A phenylalanine at the very end of the chain, with a tryptophan close by, marks this site on a Knr4/Smi1-like domain-containing protein from Bacillota.

Target sequence: MELDELIAFIHEHSDDTDFTGGIPDADIEKIERELKVEFPQSYKWFLNNYGSGGLFGVDILGYGKSSIPSVVSNTERLRNLGLPPEYIVIENCEEFFYCIDAGTLLDGDCPIISWDRVAGFSGKRADNFYDFLSNRLSEAKENWDEDF

Starting binder, a nanobody (VHH): EVQLVESGGRLVRTGGSLRLSCAASGFTSSWWIIGWFRQAPGKEREVVAAVKWNSGKTWHADFVKGRFTISRDNAKNTVYLQMNSLKPEDTAVYYCAAVGGHKGPTDPEAYHYWGQGTQVTVSS

In silico complex, binder last:
Amino acid sequence: MELDELIAFIHEHSDDTDFTGGIPDADIEKIERELKVEFPQSYKWFLNNYGSGGLFGVDILGYGKSSIPSVVSNTERLRNLGLPPEYIVIENCEEFFYCIDAGTLLDGDCPIISWDRVAGFSGKRADNFYDFLSNRLSEAKENWDEDF
Amino acid sequence: EVQLVESGGRLVRTGGSLRLSCAASGFTSSWWIIGWFRQAPGKEREVVAAVKWNSGKTWHADFVKGRFTISRDNAKNTVYLQMNSLKPEDTAVYYCAAVGGHKGPTDPEAYHYWGQGTQVTVSS
């Protein structure tokens, strides 16, 4: 989806309880310093507008007005379990995790990769967070509707 | 943290009725599937029925259609299984389980949260 389509899609399907609420750049800079990484623009856009949360069972880690910084706590916890320091954990899928690879630039942004504690890196999932979120929500909606 | 607590299991006669309850807490969104499973002695755990928390849309296994009905009560954060026309083969421990939305409703290994179970016994 294009960015405007993604915004409209989220608006169509969400209510007050789905996201914790966007945060200002100063709060983003604070968690970047805590994690010692620079967030890509696509993920900063998400933090600015939504904070954390999602739709259709997708739950994006972040930091919002009504939450603790779940992206910080999850990333730090997995760093203690072997996560490379340049990876930022953005979704806990139980058996594996989706992460931003902040150590790789791809067309001015950072790719999204899959990581697990046993195998480590297990593939690229998207070129940037915009594409990741768009594909993740679309797929999750299809699964949600197909299940019954 | 998500917690599920079943209640209402007991001994009933063949042809009788029973309603099971599953009290759910700890959900932070409405994007959940909650299901009832059962496990008879010596058998694998099998799905009975499921409901989407957000919409109330339901699914029932073929072997219970017309006899069992799953429902939810948003005000009480509770899911029910109404069981009618009970047969001895319905004797089992019944479990409530929940999963966030990207897995099919029928595979017990897809469900991440489980209650402790409630015993239903149907006598001849």

Numbering runs sequentially along each chain rather than following an antibody scheme, and CDR1 to CDR3 are the nanobody's binding loops. All structures and binding outcomes here are computed, with no experiment behind them. Each candidate is made from, and compared with, the best design so far.

## Candidate 1

The binder's V51, in CDR2, only grazes target F148. What does V51I do?

Result: Predicted affinity is essentially unchanged, and valine stays. Isoleucine makes the same marginal contact.

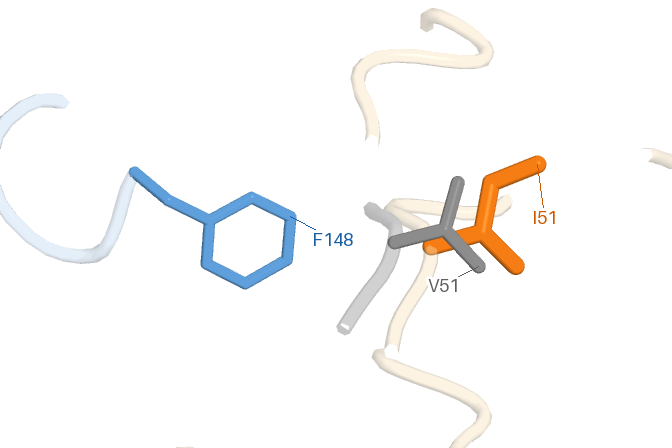
V51I beside target F148, with the old side chain gray, the new one orange and the target blue. Each close-up shows one of several predicted models, with close polar atoms joined by dashes; some don't hold up in repeat predictions, and the text doesn't count them.

## Candidate 2

In CDR3, H102 brushes target N143. How does H102T compare?

Result: The substitution is predicted to be tolerated, but is not kept. Threonine rests against N143, while binder I33 loses contact with target D147.

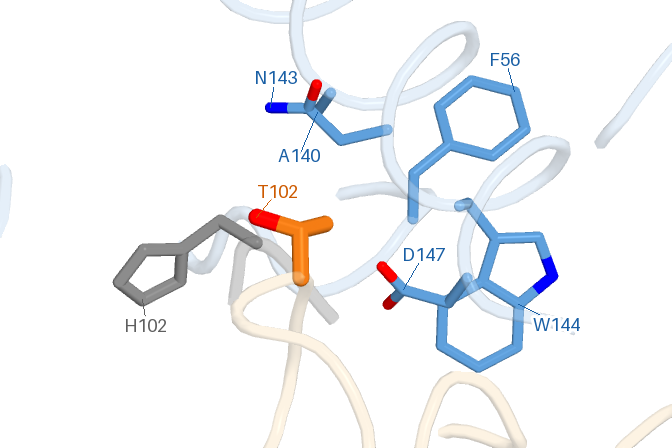
H102T among target F56, A140, N143, W144 and D147.

## Candidate 3

H112, also in CDR3, lies against target E94. What follows from H112R?

Result: Predicted affinity holds level, so histidine remains. Arginine forms a salt bridge with E94, and the backbone of binder G104 hydrogen-bonds to target D147. The contacts do not explain why this brings no benefit.

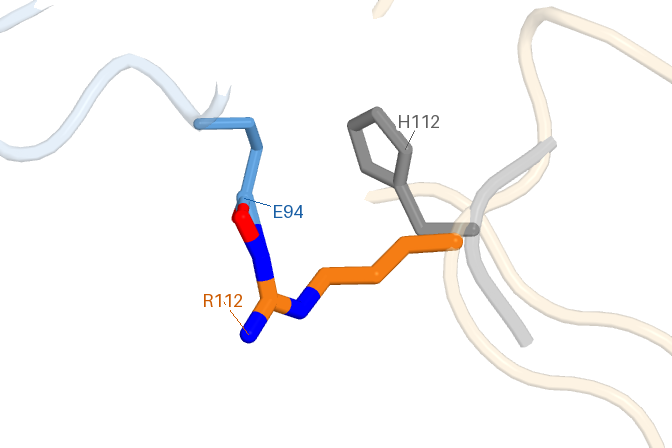
H112R next to target E94.

## Candidate 4

G100 in CDR3 hardly reaches target G57. How does G100R fare?

Result: This is a far better predicted binder and becomes the best design so far. Arginine hydrogen-bonds to the G57 backbone and lies along target G57 and D59. Binder H102 now meets target N143, W144 and the E146 backbone, although binder I33 and A50 lose some packing. A long, positive side chain probably suits this acidic loop, spanning a gap that glycine cannot.

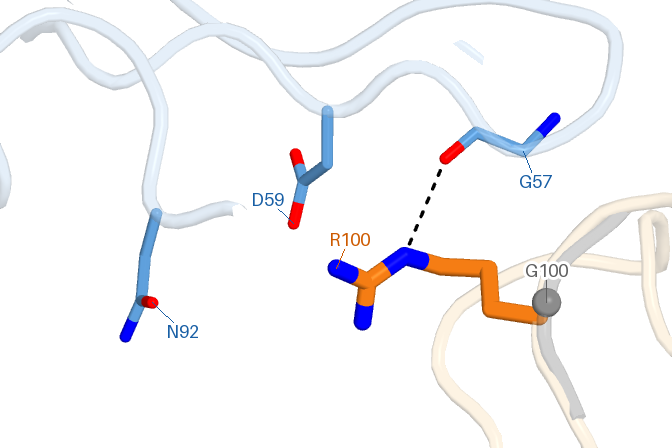
G100R with target G57, D59 and N92.

## Candidate 5

Binder H102 now sits against target N143, W144 and F148 and hydrogen-bonds to the E146 backbone. What is the effect of H102S?

Result: The two designs perform alike in silico, and histidine is retained. Serine only skims target D147, while binder A50 regains contact with F148. The histidine's contacts appear dispensable here.

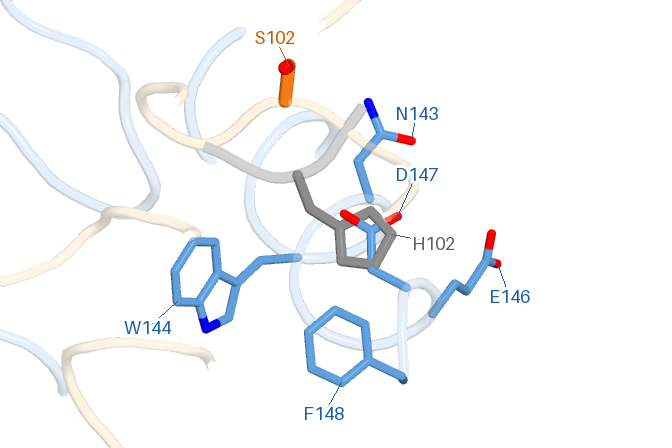
H102S near target N143, W144, E146, D147 and F148.

## Candidate 6

H102Y replaces the same histidine, beside the target's tail, with a larger ring. What happens?

Result: Tyrosine is predicted to be tolerated and is not carried forward. It contacts target N143, W144, E146 and F148 and hydrogen-bonds to the D147 backbone. Binder K52 shifts a hydrogen bond from the backbone of F148 to that of E146, and binder K57 pairs with D147. A busier interface need not be a better one.

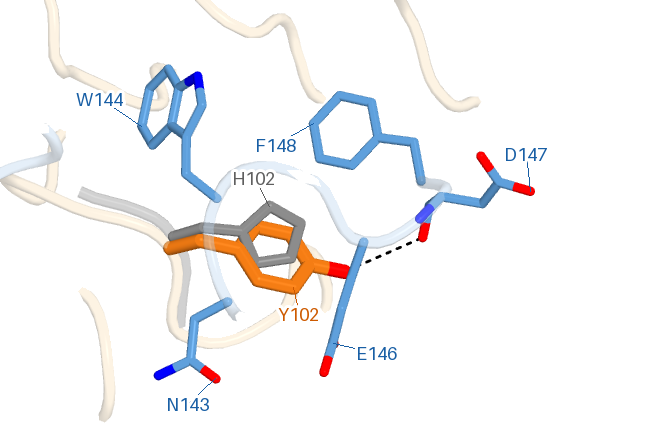
H102Y near target N143, W144, E146, D147 and F148.

## Candidate 7

In CDR3, R100 engages target G57 and D59, while P105 rests on target D147 and F148. How does R100T+P105R perform?

Result: Predicted affinity decreases, and neither substitution is kept. R105 preserves the packing and adds a salt bridge to D147, but T100 scarcely meets G57, and binder H102 loses its bond to target E146. Shortening residue 100 is a plausible cause, though the pair does not isolate it.

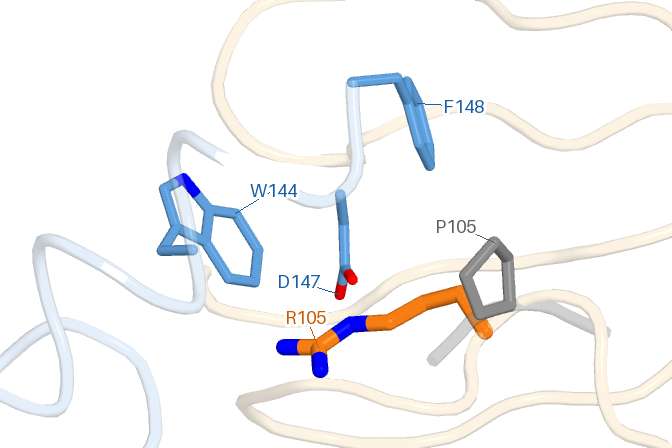
P105R with target W144, D147 and F148.

## Candidate 8

Binder P105 lies against target D147 and F148, and Y113, at the end of CDR3, grazes target E94. What does P105H+Y113F do?

Result: The pair outperforms the best design so far in silico, and both substitutions are adopted. F113 settles against E94, and binder R100 gains a salt bridge to that glutamate. H105 keeps only the F148 contact, and hydrogen bonds from binder K52 to F148 and binder H102 to target E146 disappear. Closer engagement of E94 may outweigh these losses, but neither substitution can be credited alone.

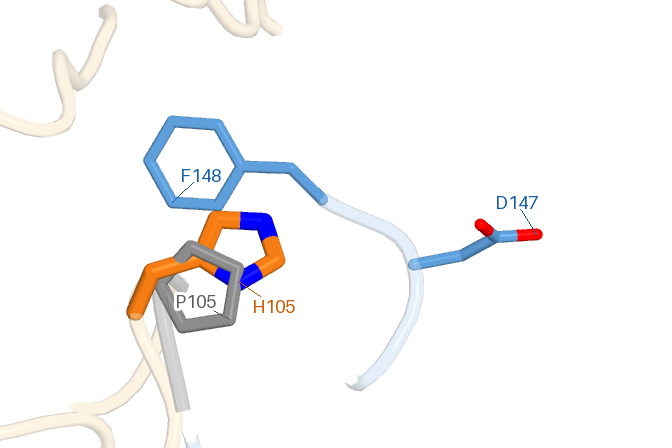
P105H beside target D147 and F148.

## Candidate 9

G101 in CDR3 lightly touches target F56, G57 and W144. How does G101N compare?

Result: It is expected to be a weaker binder, so glycine stays. Asparagine makes only glancing contacts with target F56, G57, R136, A140 and N143. The loop may need glycine's small size or backbone freedom here.

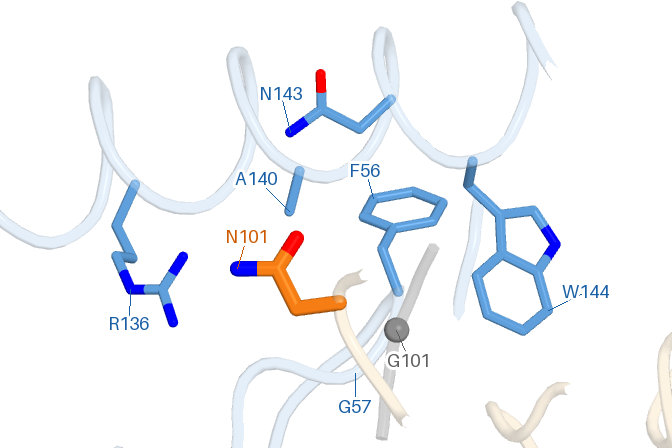
G101N among target F56, G57, R136, A140, N143 and W144.

## Candidate 10

Binder H112 now contacts target E94 and E95, with a hydrogen bond to the latter. What comes of H112L?

Result: Predicted affinity is about the same, and leucine is not adopted. It touches only E94. Binder R100 loses its bonds to target N92 and E94, and binder F113 leaves E94, while binder K52 regains its bond to target F148. The level outcome is hard to explain from these contacts.

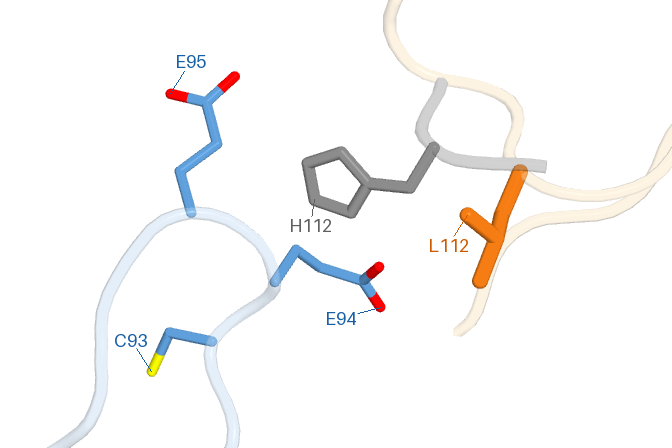
H112L with target C93, E94 and E95.

## Candidate 11

W31 in CDR1 hydrogen-bonds to target D18 and nestles against L55, F56 and W144. What is the effect of W31R?

Result: The substitution is predicted to be severely damaging and is dropped. The complex cannot be modelled reliably, so the new contacts are unknown. Arginine could in principle pair with D18, but probably cannot replace a broad aromatic ring on this hydrophobic patch.

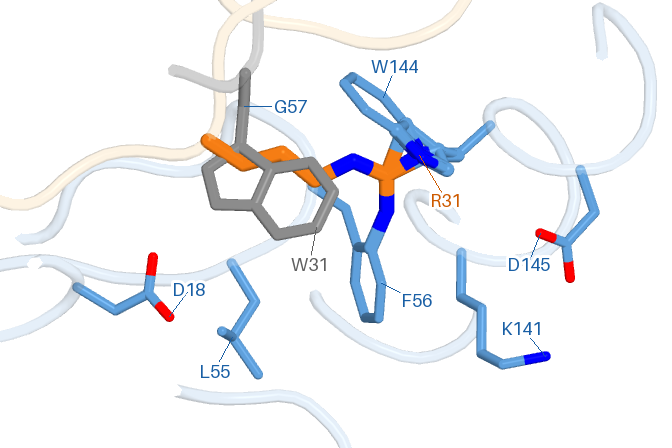
W31R with target residues including D18, L55, F56 and W144.

## Candidate 12

Binder V51 skims target F148. Binder R100 lies along target G57 and D59, bonds to the N92 backbone and pairs with E94. How does V51I+R100N fare?

Result: This is a poorer predicted binder and is set aside. I51 remains peripheral, and N100 reaches only G57. Binder H112 and F113 also lose contact with target E95 and E94, respectively. Since V51I alone is neutral in the starting design, the loss of arginine's reach and charge is the likelier cause.

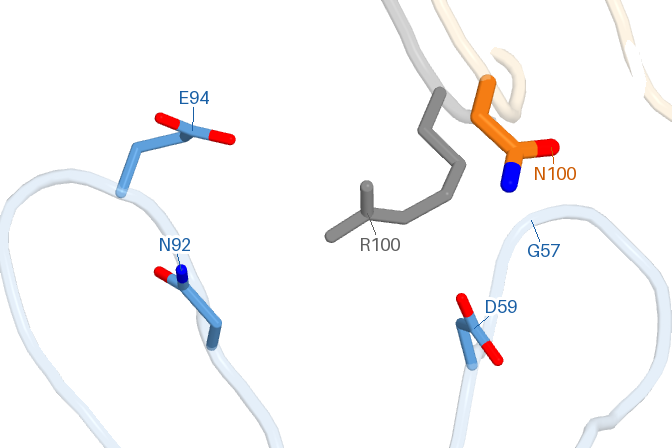
R100N with target G57, D59, N92 and E94.

## Candidate 13

N54 in CDR2 leans on target W144, and F113 in CDR3 on target E94. What follows from N54V+F113E?

Result: Predicted affinity decreases sharply, and the pair is discarded. V54 still meets W144, but E113 has no stable target contact, and binder R100 loses its bonds to target N92 and E94. Binder K57 trades packing against target F148 for a salt bridge with D147. Repulsion between E113 and E94 is a reasonable inference, although N54V may contribute.

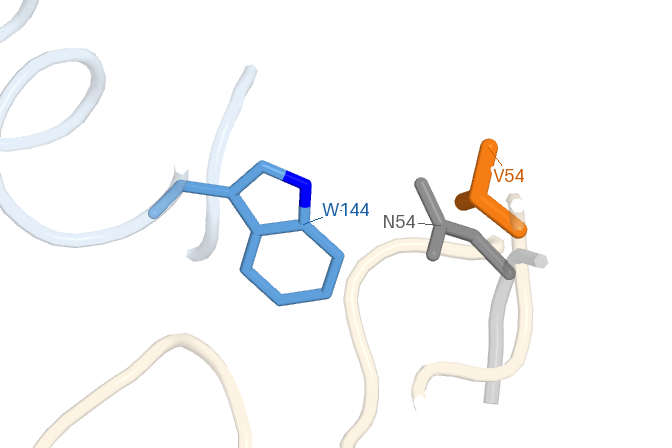
N54V beside target W144.

## Candidate 14

With H105 and F113 in place, binder H102 contacts target N143 and W144. What does H102S do in this setting?

Result: Predicted affinity increases, and serine is kept. It hydrogen-bonds to target D147 and the N143 backbone while fitting against W144 and D147. Binder K52 gains bonds to the backbone of target D147 and F148, and binder K57 to that of F148. The small side chain may let the target's tail settle against CDR2. The same substitution is neutral in candidate 5, so its value appears to depend on the surrounding residues.

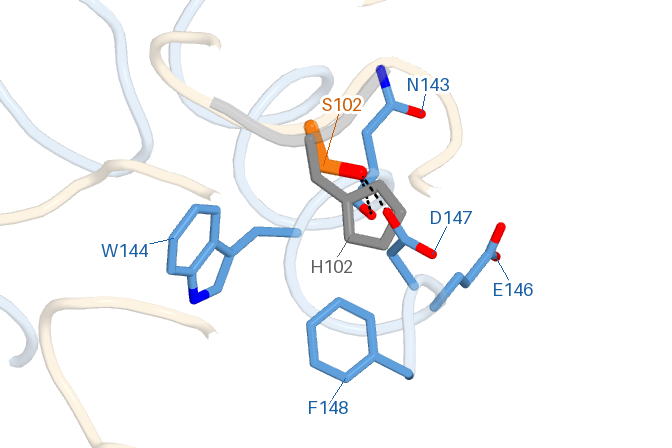
H102S among target N143, W144, E146, D147 and F148.

## Candidate 15

In CDR2, K52 hydrogen-bonds to the backbone of target W144, D147 and F148 and lies against both aromatic residues, while N54 touches W144. How does K52S+N54D perform?

Result: The pair underperforms by a wide margin in silico and is rejected. No dependable binding arrangement emerges. Serine is probably too short to replace lysine's bonds, and aspartate may be repelled by the acidic tail, but their effects cannot be separated.

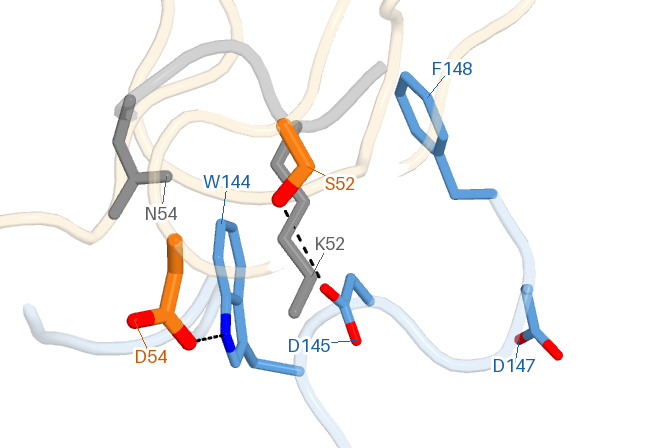
K52S+N54D with target W144, D145, D147 and F148.

## The final design

Candidate 14 is the best overall. It carries G100R+H102S+P105H+Y113F and is expected to be a far stronger binder than the start, with a confidently modelled interface.

Final sequence: EVQLVESGGRLVRTGGSLRLSCAASGFTSSWWIIGWFRQAPGKEREVVAAVKWNSGKTWHADFVKGRFTISRDNAKNTVYLQMNSLKPEDTAVYYCAAVRGSKGHTDPEAYHFWGQGTQVTVSS

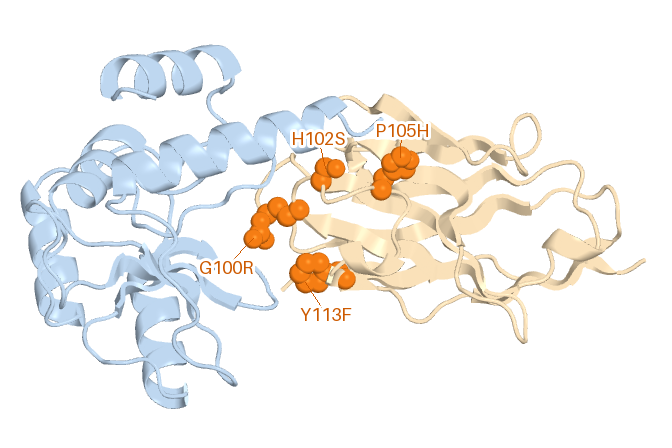
The whole final complex, with the target pale blue, the binder pale orange and the side chains that differ from the start as orange spheres.

## What this target wants

The predictions favor a large aromatic residue at binder position 31, where tryptophan covers target L55, F56 and W144 and bonds to D18. At position 100 they favor a long, positive side chain, with arginine reaching target G57, D59, N92 and E94. Binder F113, favored together with H105, also meets E94.

Along the target's tail, the preferred model surrounds F148 with binder I33, A50, K52, K57, W59 and H105, though most of these are not varied individually. The lysines donate hydrogen bonds to the tail's backbone, and H105 and a small, polar S102 bond to target D147. Binder positions 51 and 112 accept the replacements tried.

The predictions argue against replacing binder W31 with arginine or G101 with asparagine. On the less direct evidence of paired substitutions, they also disfavor shortening R100 or K52, and placing acidic side chains at 54 or 113, opposite an already acidic surface.